Side-chain swaps in a minibinder against a phosphopantetheine-binding protein

The site on this phosphopantetheine-binding protein from Sphingobacterium sp. ML3W mixes hydrophobic side chains with polar and charged groups. A binder has to cover the former while accommodating the latter, which give up contact with water as the surfaces meet.

Target sequence: MPDPDEGLLGTGTEYVGARNAVESLLVLIWEEVLGRSGIGIHDNFFDLGGNSLKAMELSLLVRKKIDAKIDLRKLFLHADIESLAAEIDHALWFGKADNVKTDDENKTYISV

Starting binder, 75 residues: SRKEVDRAFDLILVILYEDYGFSYERIKKLHDSYMASSDLRKPYRELARFLSDNGLYDDLKDYLSNFRRAVDAAN

Predicted starting complex, target first:
């Protein structure tokens, strides 16, 4: 039988996987930017090999894939996915664009 | 430690990008020069000159001092 609780195998920093959709997307983005796998939501971006250039790449991918703008300076205060996900959730909730693409409507006024 | 030096340097680069509107390409040049240097006092002098030339020395002097302190501790 494998050990059922791998989070207790480790370390001073316990592995905790993504718990929601935003955290799951951020894990994928961080894996792409940092070139590694097994990223937990409490891992430190800079301890995993992050730097300023990778942080800027991260910001662009978050904008592209999640449609959210993040403050990179906050990453230096709270360098983990859990904190970044909370910032994104806040931005999406209060910054949601009501400028829906006007060329995007499928409705027709002429019904059959 | 070297990680502390790297983080102090990276914070200054992020501030330049976010708050002062420096392009990714300008930041990349600073970063690449930093990564190429084996003598960490050289990147400190270059960054201090860059900030001075751009009128930002006084704005960022506390961050620069923190970077200097990390460099001194690593040497």
């Amino acid at each position: 039988m494998p050990d059922p609780d791998e989070g207790l195998l480790g370390t001073g920093t316990e592995y905790v996987g993504a718990r929601n959709a935003v955290e799951s997307l951020l894990v994928l983005i961080w894996e792409e930017v940092l070139g590694r796998s097994g990223i937990g939501i409490h891992d430190n971006f800079f301890d995993l090999g992050g730097n300023s250039l990778k942080a800027m790449e991260l910001s662009l991918l978050v904008r592209k894939k999640i449609d959210a703008k993040i403050d990179l300076r906050k990453l230096f205060l709270h360098a983990d996915i859990e904190s970044l996900a909370a910032e994104i959730d806040h931005a999406l909730w209060f910054g949601k664009a009501d400028n829906v693409k006007t060329d995007d409507e499928n409705k027709t006024y002429i019904s059959v | 430690s070297r990680k502390e030096v790297d983080r102090a340097f990276d914070l200054i680069l992020v501030i330049l990008y976010e708050d002062y509107g420096f392009s990714y390409e300008r930041i990349k040049k600073l970063h690449d020069s930093y990564m190429a240097s084996s003598d960490l006092r050289k990147p400190y002098r270059e960054l201090a000159r860059f900030l001075s030339d751009n009128g930002l020395y006084d704005d960022l002097k506390d961050y620069l001092s923190n970077f200097r302190r990390a460099v001194d501790a690593a040497n």

The binder's first helix lies along target F46, S52, M56, L72, R73 and F76, and its second meets target L53 and M56. Each mutant is compared with the reference, the best design up to that point. All structures and binding effects are computational estimates awaiting experimental tests.

Y24I leaves predicted affinity about the same. In the binder's second helix, Y24 touches target L53 and M56, whereas isoleucine reaches only M56. Binder R7 also loses its hydrogen bond to the backbone of target F76. Neither loss appears costly, but the swap offers no gain and is not kept.

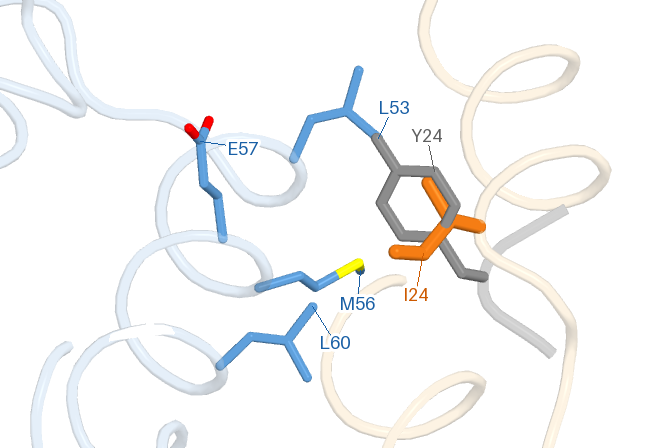
Y24I near target L53, M56, E57 and L60, with the old side chain gray, the new one orange and target residues blue. The close-ups each come from a single predicted structure, whose polar contacts are dashed; the text follows the consensus of the predictions, so the two can differ.

Y17F weakens the modelled interaction. Both rings rest against target M56 from the binder's first helix, so the contacts do not explain the result. The swap removes only the hydroxyl, which may suit a position partly exposed to water.

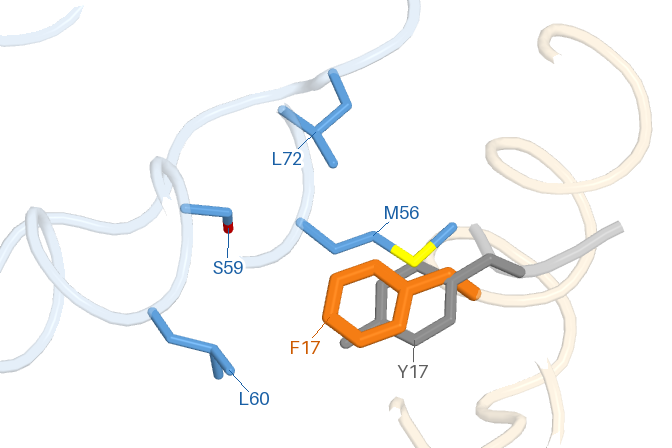
Y17F with target M56, S59, L60 and L72.

Y17T comes out far behind in the prediction. Threonine still touches target M56, but it is short and probably covers much less of the methionine than a ring does. Its branching next to the backbone also makes it a relatively poor helix former.

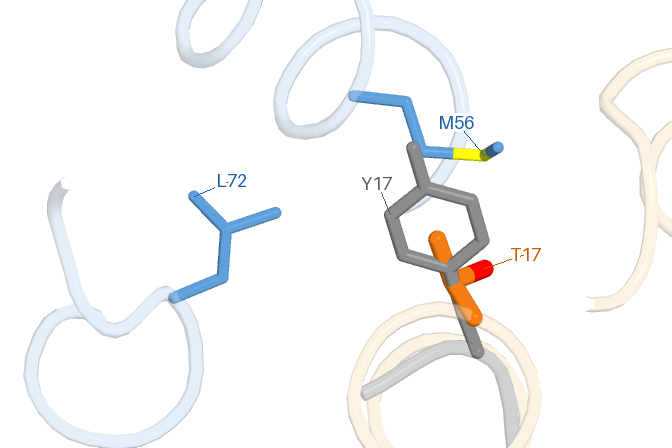
Y17T beside target M56 and L72.

E18L is predicted to impair binding. Binder E18, in the first helix, contacts target L72 but sits near the like charge of target D71. Leucine removes that charge yet only grazes target L72 and R73. Binder H31 gains contact with target N51, while binder R7 loses its backbone hydrogen bond. Removing the repulsion seems insufficient when the replacement makes so little contact.

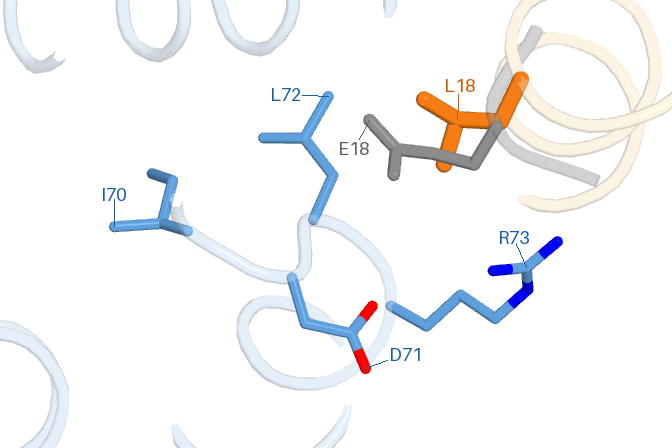
E18L with target I70, D71, L72 and R73.

With L11F, predicted affinity is essentially unchanged. Leucine in the first helix touches target F76, and the larger ring reaches target R73 as well. Binder I15 loses its own contact with R73, and binder R7 loses its hydrogen bond, so the gains and losses may cancel.

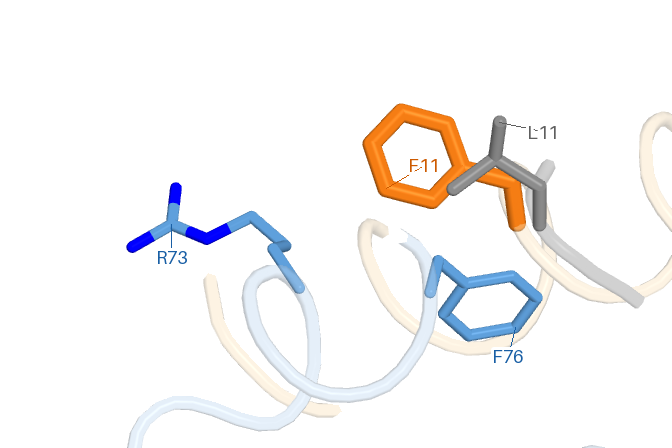
L11F next to target R73 and F76.

L13N strengthens the modelled interaction. Leucine in the first helix merely rests against target S52, whereas asparagine keeps that contact and adds a hydrogen bond to the serine. Giving this polar residue a polar partner is the likely benefit. Binder H31 also gains contact with target N51, and binder R7 loses its hydrogen bond to the target F76 backbone. This mutant becomes the reference, and N13 is carried forward.

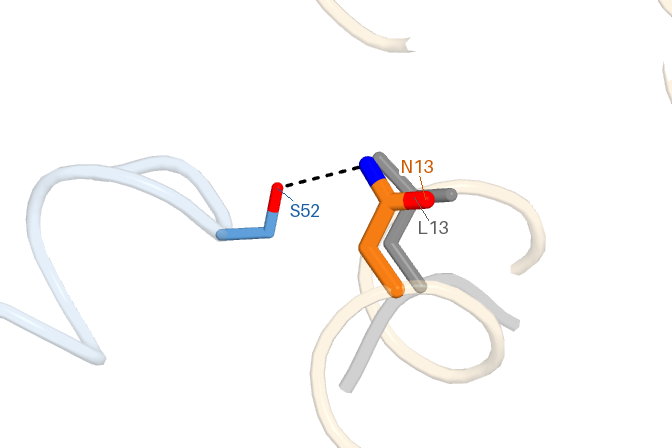
L13N beside target S52.

R7N lowers predicted affinity. Early in the first helix, binder R7 lies against the rings of target F46 and F76, which the shorter asparagine scarcely reaches. Arginine has a long stem and a flat end group, both suited to aromatic surfaces, and the loss of that coverage probably accounts for the decline.

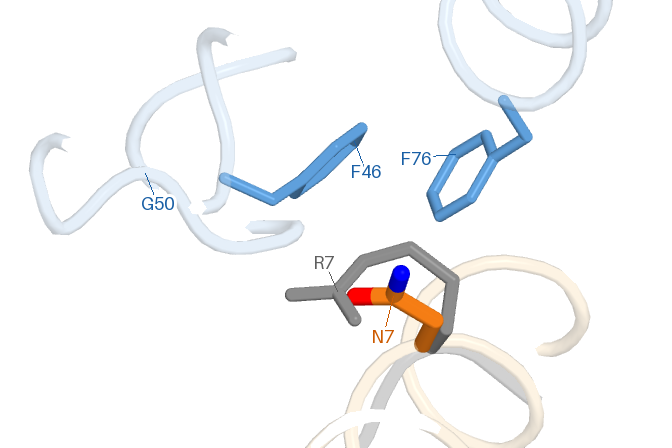
R7N with target F46, G50 and F76.

E18D comes out level with the reference in the prediction. Aspartate keeps the contact with target L72, hydrogen-bonds to its backbone and forms a salt bridge with target K69. Its negative charge remains close to target D71, however, which may offset the new bonds. The reference retains E18.

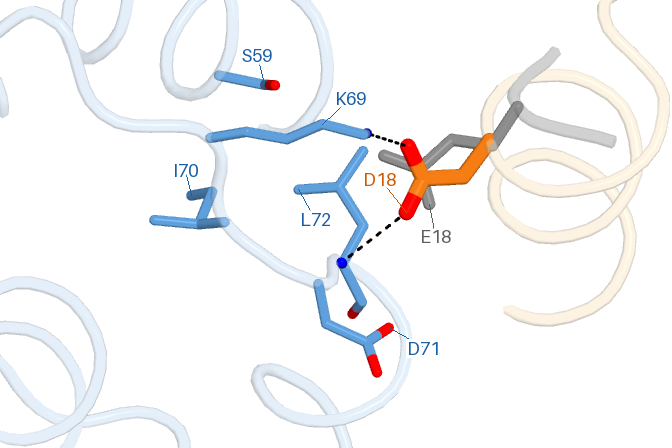
E18D among target S59, K69, I70, D71 and L72.

D19N has little effect on the modelled interaction. Binder D19, in the first helix, forms a salt bridge with target R73, while neutral asparagine makes only marginal contact. The bridge apparently contributes little, as is common for charge pairs that compete with water.

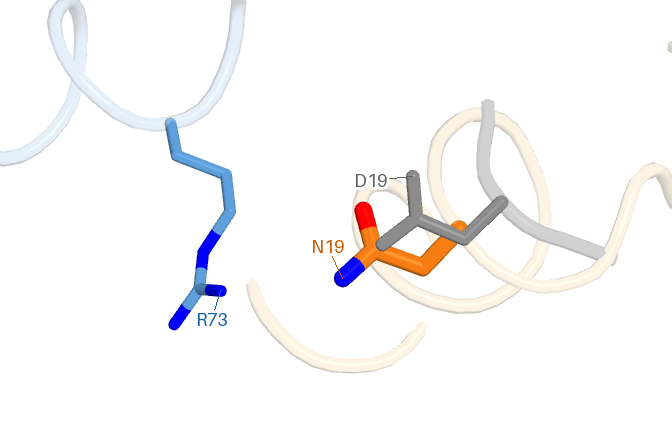
D19N near target R73.

Predicted affinity falls with D10A. From the first helix, binder D10 hydrogen-bonds to both the side chain and the backbone of target S52 and touches target N51 and F76. Alanine still meets S52 and F76 but loses the bonds and the N51 contact. Binder E18 is no longer close to target D71, yet any relief seems too small to replace the polar anchor at S52.

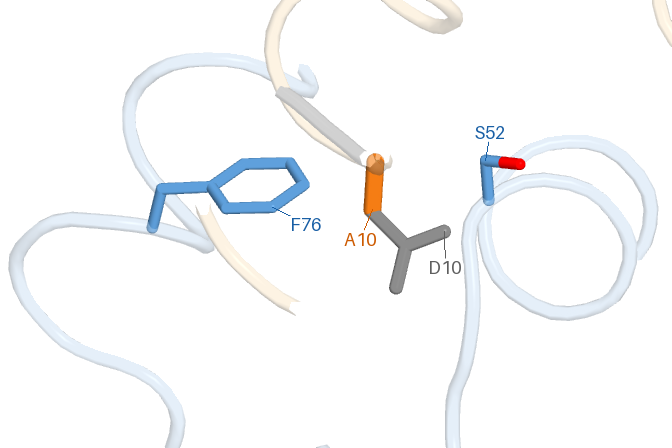
D10A with target S52 and F76, the old binder overlaid on the new pose.

Y17K comes out behind in the prediction. Lysine keeps the contact with target M56, and binder V14 gains one with target R73, but a flexible, charged chain is probably a poorer cover for methionine. Phenylalanine, threonine and lysine all touch M56 and all fall short, suggesting that tyrosine's combination of a broad ring and a neutral polar tip matters.

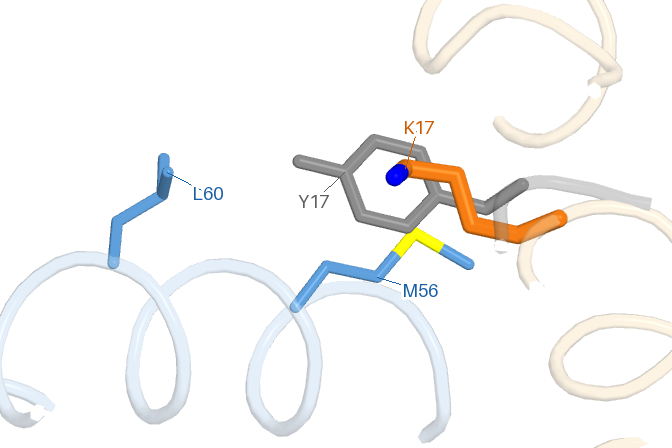
Y17K with target M56 and L60.

R7D is predicted to impair binding severely. Aspartate loses target F46 and only brushes target F76, and binder N13 no longer fits closely against target S52. Like asparagine, it appears too short for the aromatic patch, and its negative charge may add a further penalty beside the rings.

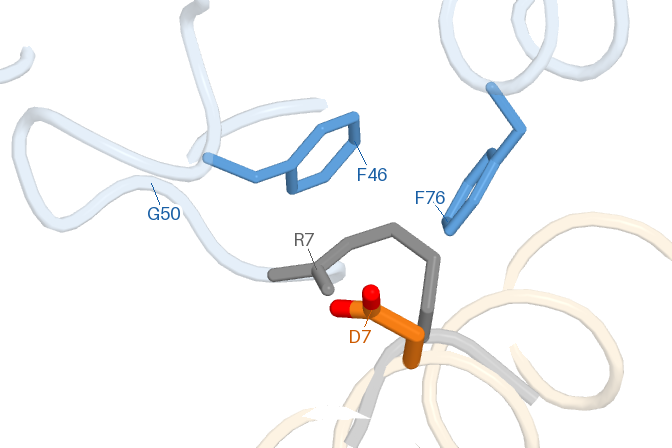
R7D near target F46, G50 and F76.

D19F neither raises nor lowers predicted affinity appreciably. The salt bridge gives way to a phenyl ring lying against target R73. Since an acid, an amide and an aromatic ring perform alike, binder position 19 appears tolerant.

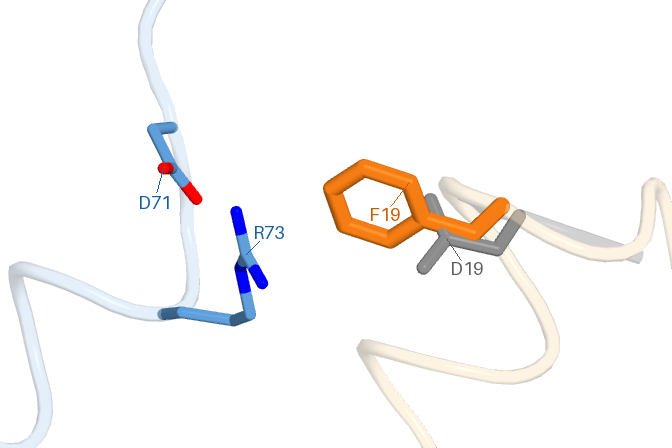
D19F with target D71 and R73.

Under R7F, the modelled interaction holds steady. Phenylalanine contacts target F46 and F76, as arginine does. Together with the asparagine and aspartate mutants, this suggests that position 7 needs enough reach and surface to cover the rings, and that a positive charge is dispensable. R7 stays in the reference.

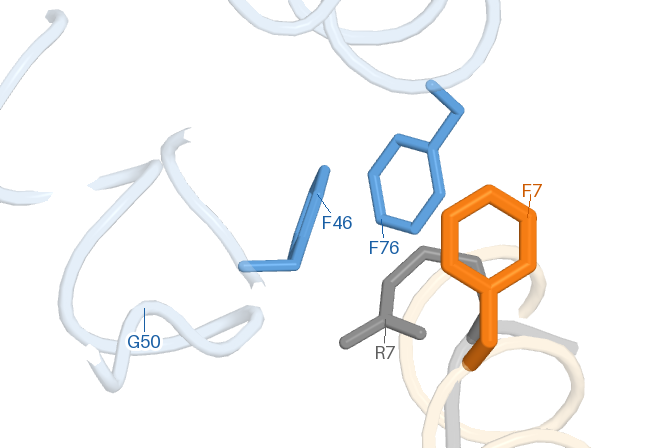
R7F beside target F46, G50 and F76.

K28P makes the modelled interaction much weaker. Proline touches target L53 just as lysine does, and binder E18 even gains a hydrogen bond to the target L72 backbone, so the contacts do not account for the drop. A plausible cause is strain in the binder's second helix, since proline restricts the backbone and lacks the amide hydrogen used in helical bonding.

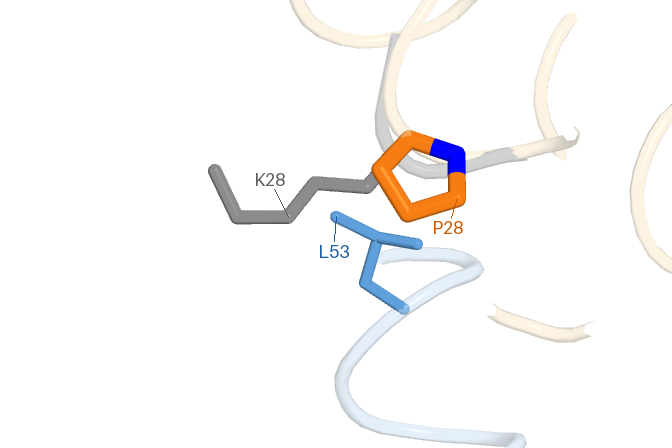
K28P next to target L53.

L11F, now on the reference containing N13, again leaves predicted affinity about where it was. The ring adds target R73 to the existing contact with target F76, and binder V14 also reaches R73. In both backgrounds, extra bulk here is accommodated without evident benefit.

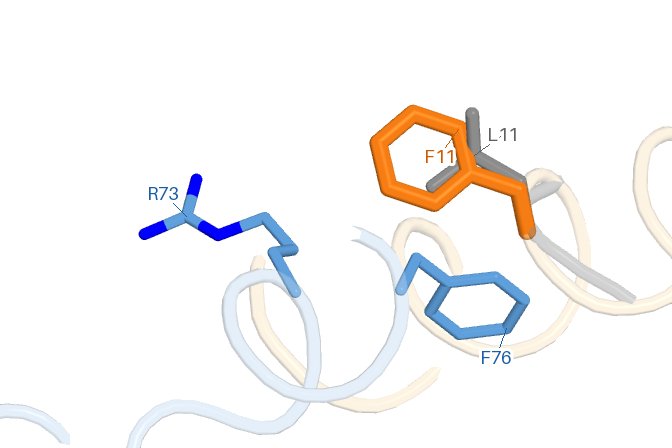
L11F with target R73 and F76, the old binder overlaid on the new pose.

V14W causes a large fall in predicted affinity. Valine sits in the middle of the first helix's binding face, against target S52, L72 and F76. Tryptophan loses S52 and spreads over target A55, M56, S59, L72, R73 and F76. Meanwhile, binder N13 loses its close fit against S52, and binder E18 draws away from target D71 and L72. Despite its wider contacts, the bulky ring probably wedges its neighbors out of place.

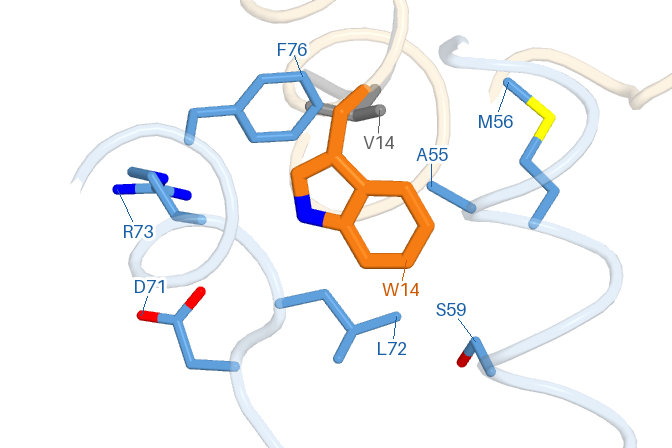
V14W among target A55, M56, S59, D71, L72, R73 and F76.

E18Q is predicted to improve binding. Glutamine matches glutamate in length but is neutral and can donate hydrogen bonds. It bonds to target D71, lies against that residue and also bonds to the backbone of target L72. Leucine removes the charge without bonding, and aspartate bonds but keeps the charge, so glutamine's advantage probably comes from doing both. The mutant becomes the reference, carrying N13 and Q18.

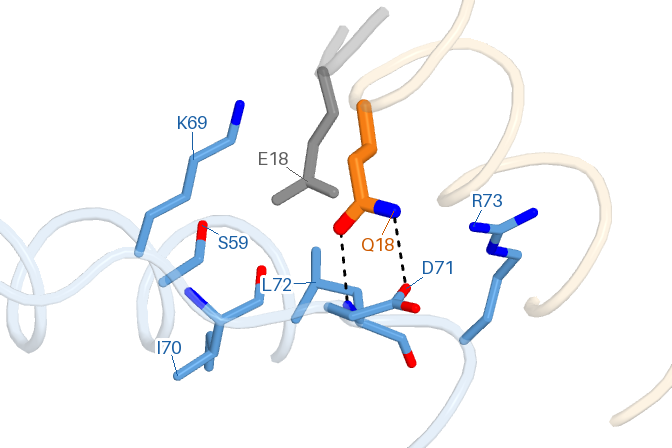
E18Q with target S59, K69, I70, D71, L72 and R73.

K3N produces no clear shift in the modelled interaction. Near the start of the first helix, binder K3 has only a glancing contact with target D47, and asparagine has no consistent partner. The position appears peripheral, and the swap is not kept.

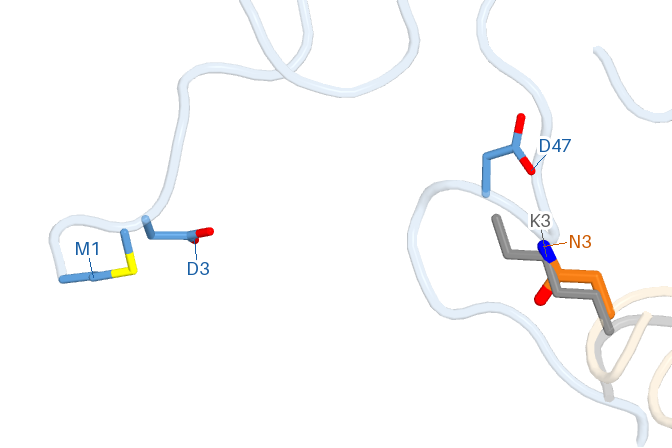
K3N with target M1, D3 and D47.

The best design overall is L13N + E18Q, which comes out far ahead of the starting binder in the prediction and has a confidently modelled interface. In this complex, binder R7 contacts only target F46, binder Y17 reaches target L72 as well as M56, and binder Y24 adds a hydrogen bond to target E57.

Final binder: SRKEVDRAFDLINVILYQDYGFSYERIKKLHDSYMASSDLRKPYRELARFLSDNGLYDDLKDYLSNFRRAVDAAN

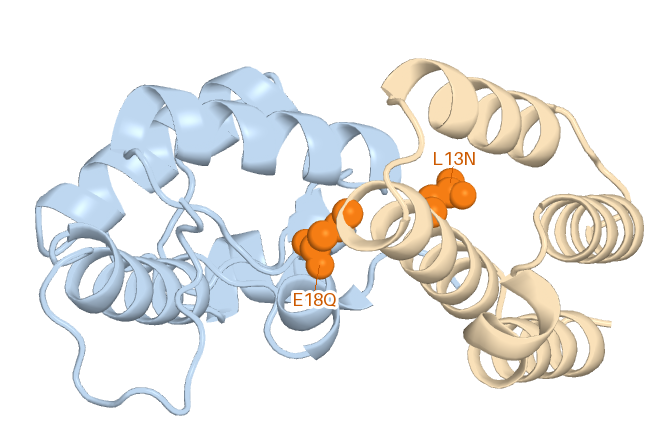
The final complex, with the target pale blue, the binder pale orange and side chains that differ from the start as orange spheres.

For this target, the predictions favor a first helix that combines fitted hydrophobic contacts with specific polar partners. Target S52 is best served by hydrogen bonds from binder D10 and N13. Target D71 and the L72 backbone favor a neutral hydrogen-bond donor, glutamine, at binder position 18. Between these polar sites, position 14 favors compact valine over tryptophan, and position 17 favors tyrosine against target M56. Position 7 needs a long or aromatic side chain, such as arginine or phenylalanine, for the patch around target F46.

The second helix covers target L53 and M56 through binder Y24, I27, K28 and H31. Binder positions 3, 11, 19 and 24 tolerate the alternatives tested. The predictions argue against short polar residues at position 7, removal of the carboxylate at 10, large bulk at 14, replacement of tyrosine at 17, an acid or leucine in place of glutamine at 18, and proline within the second helix.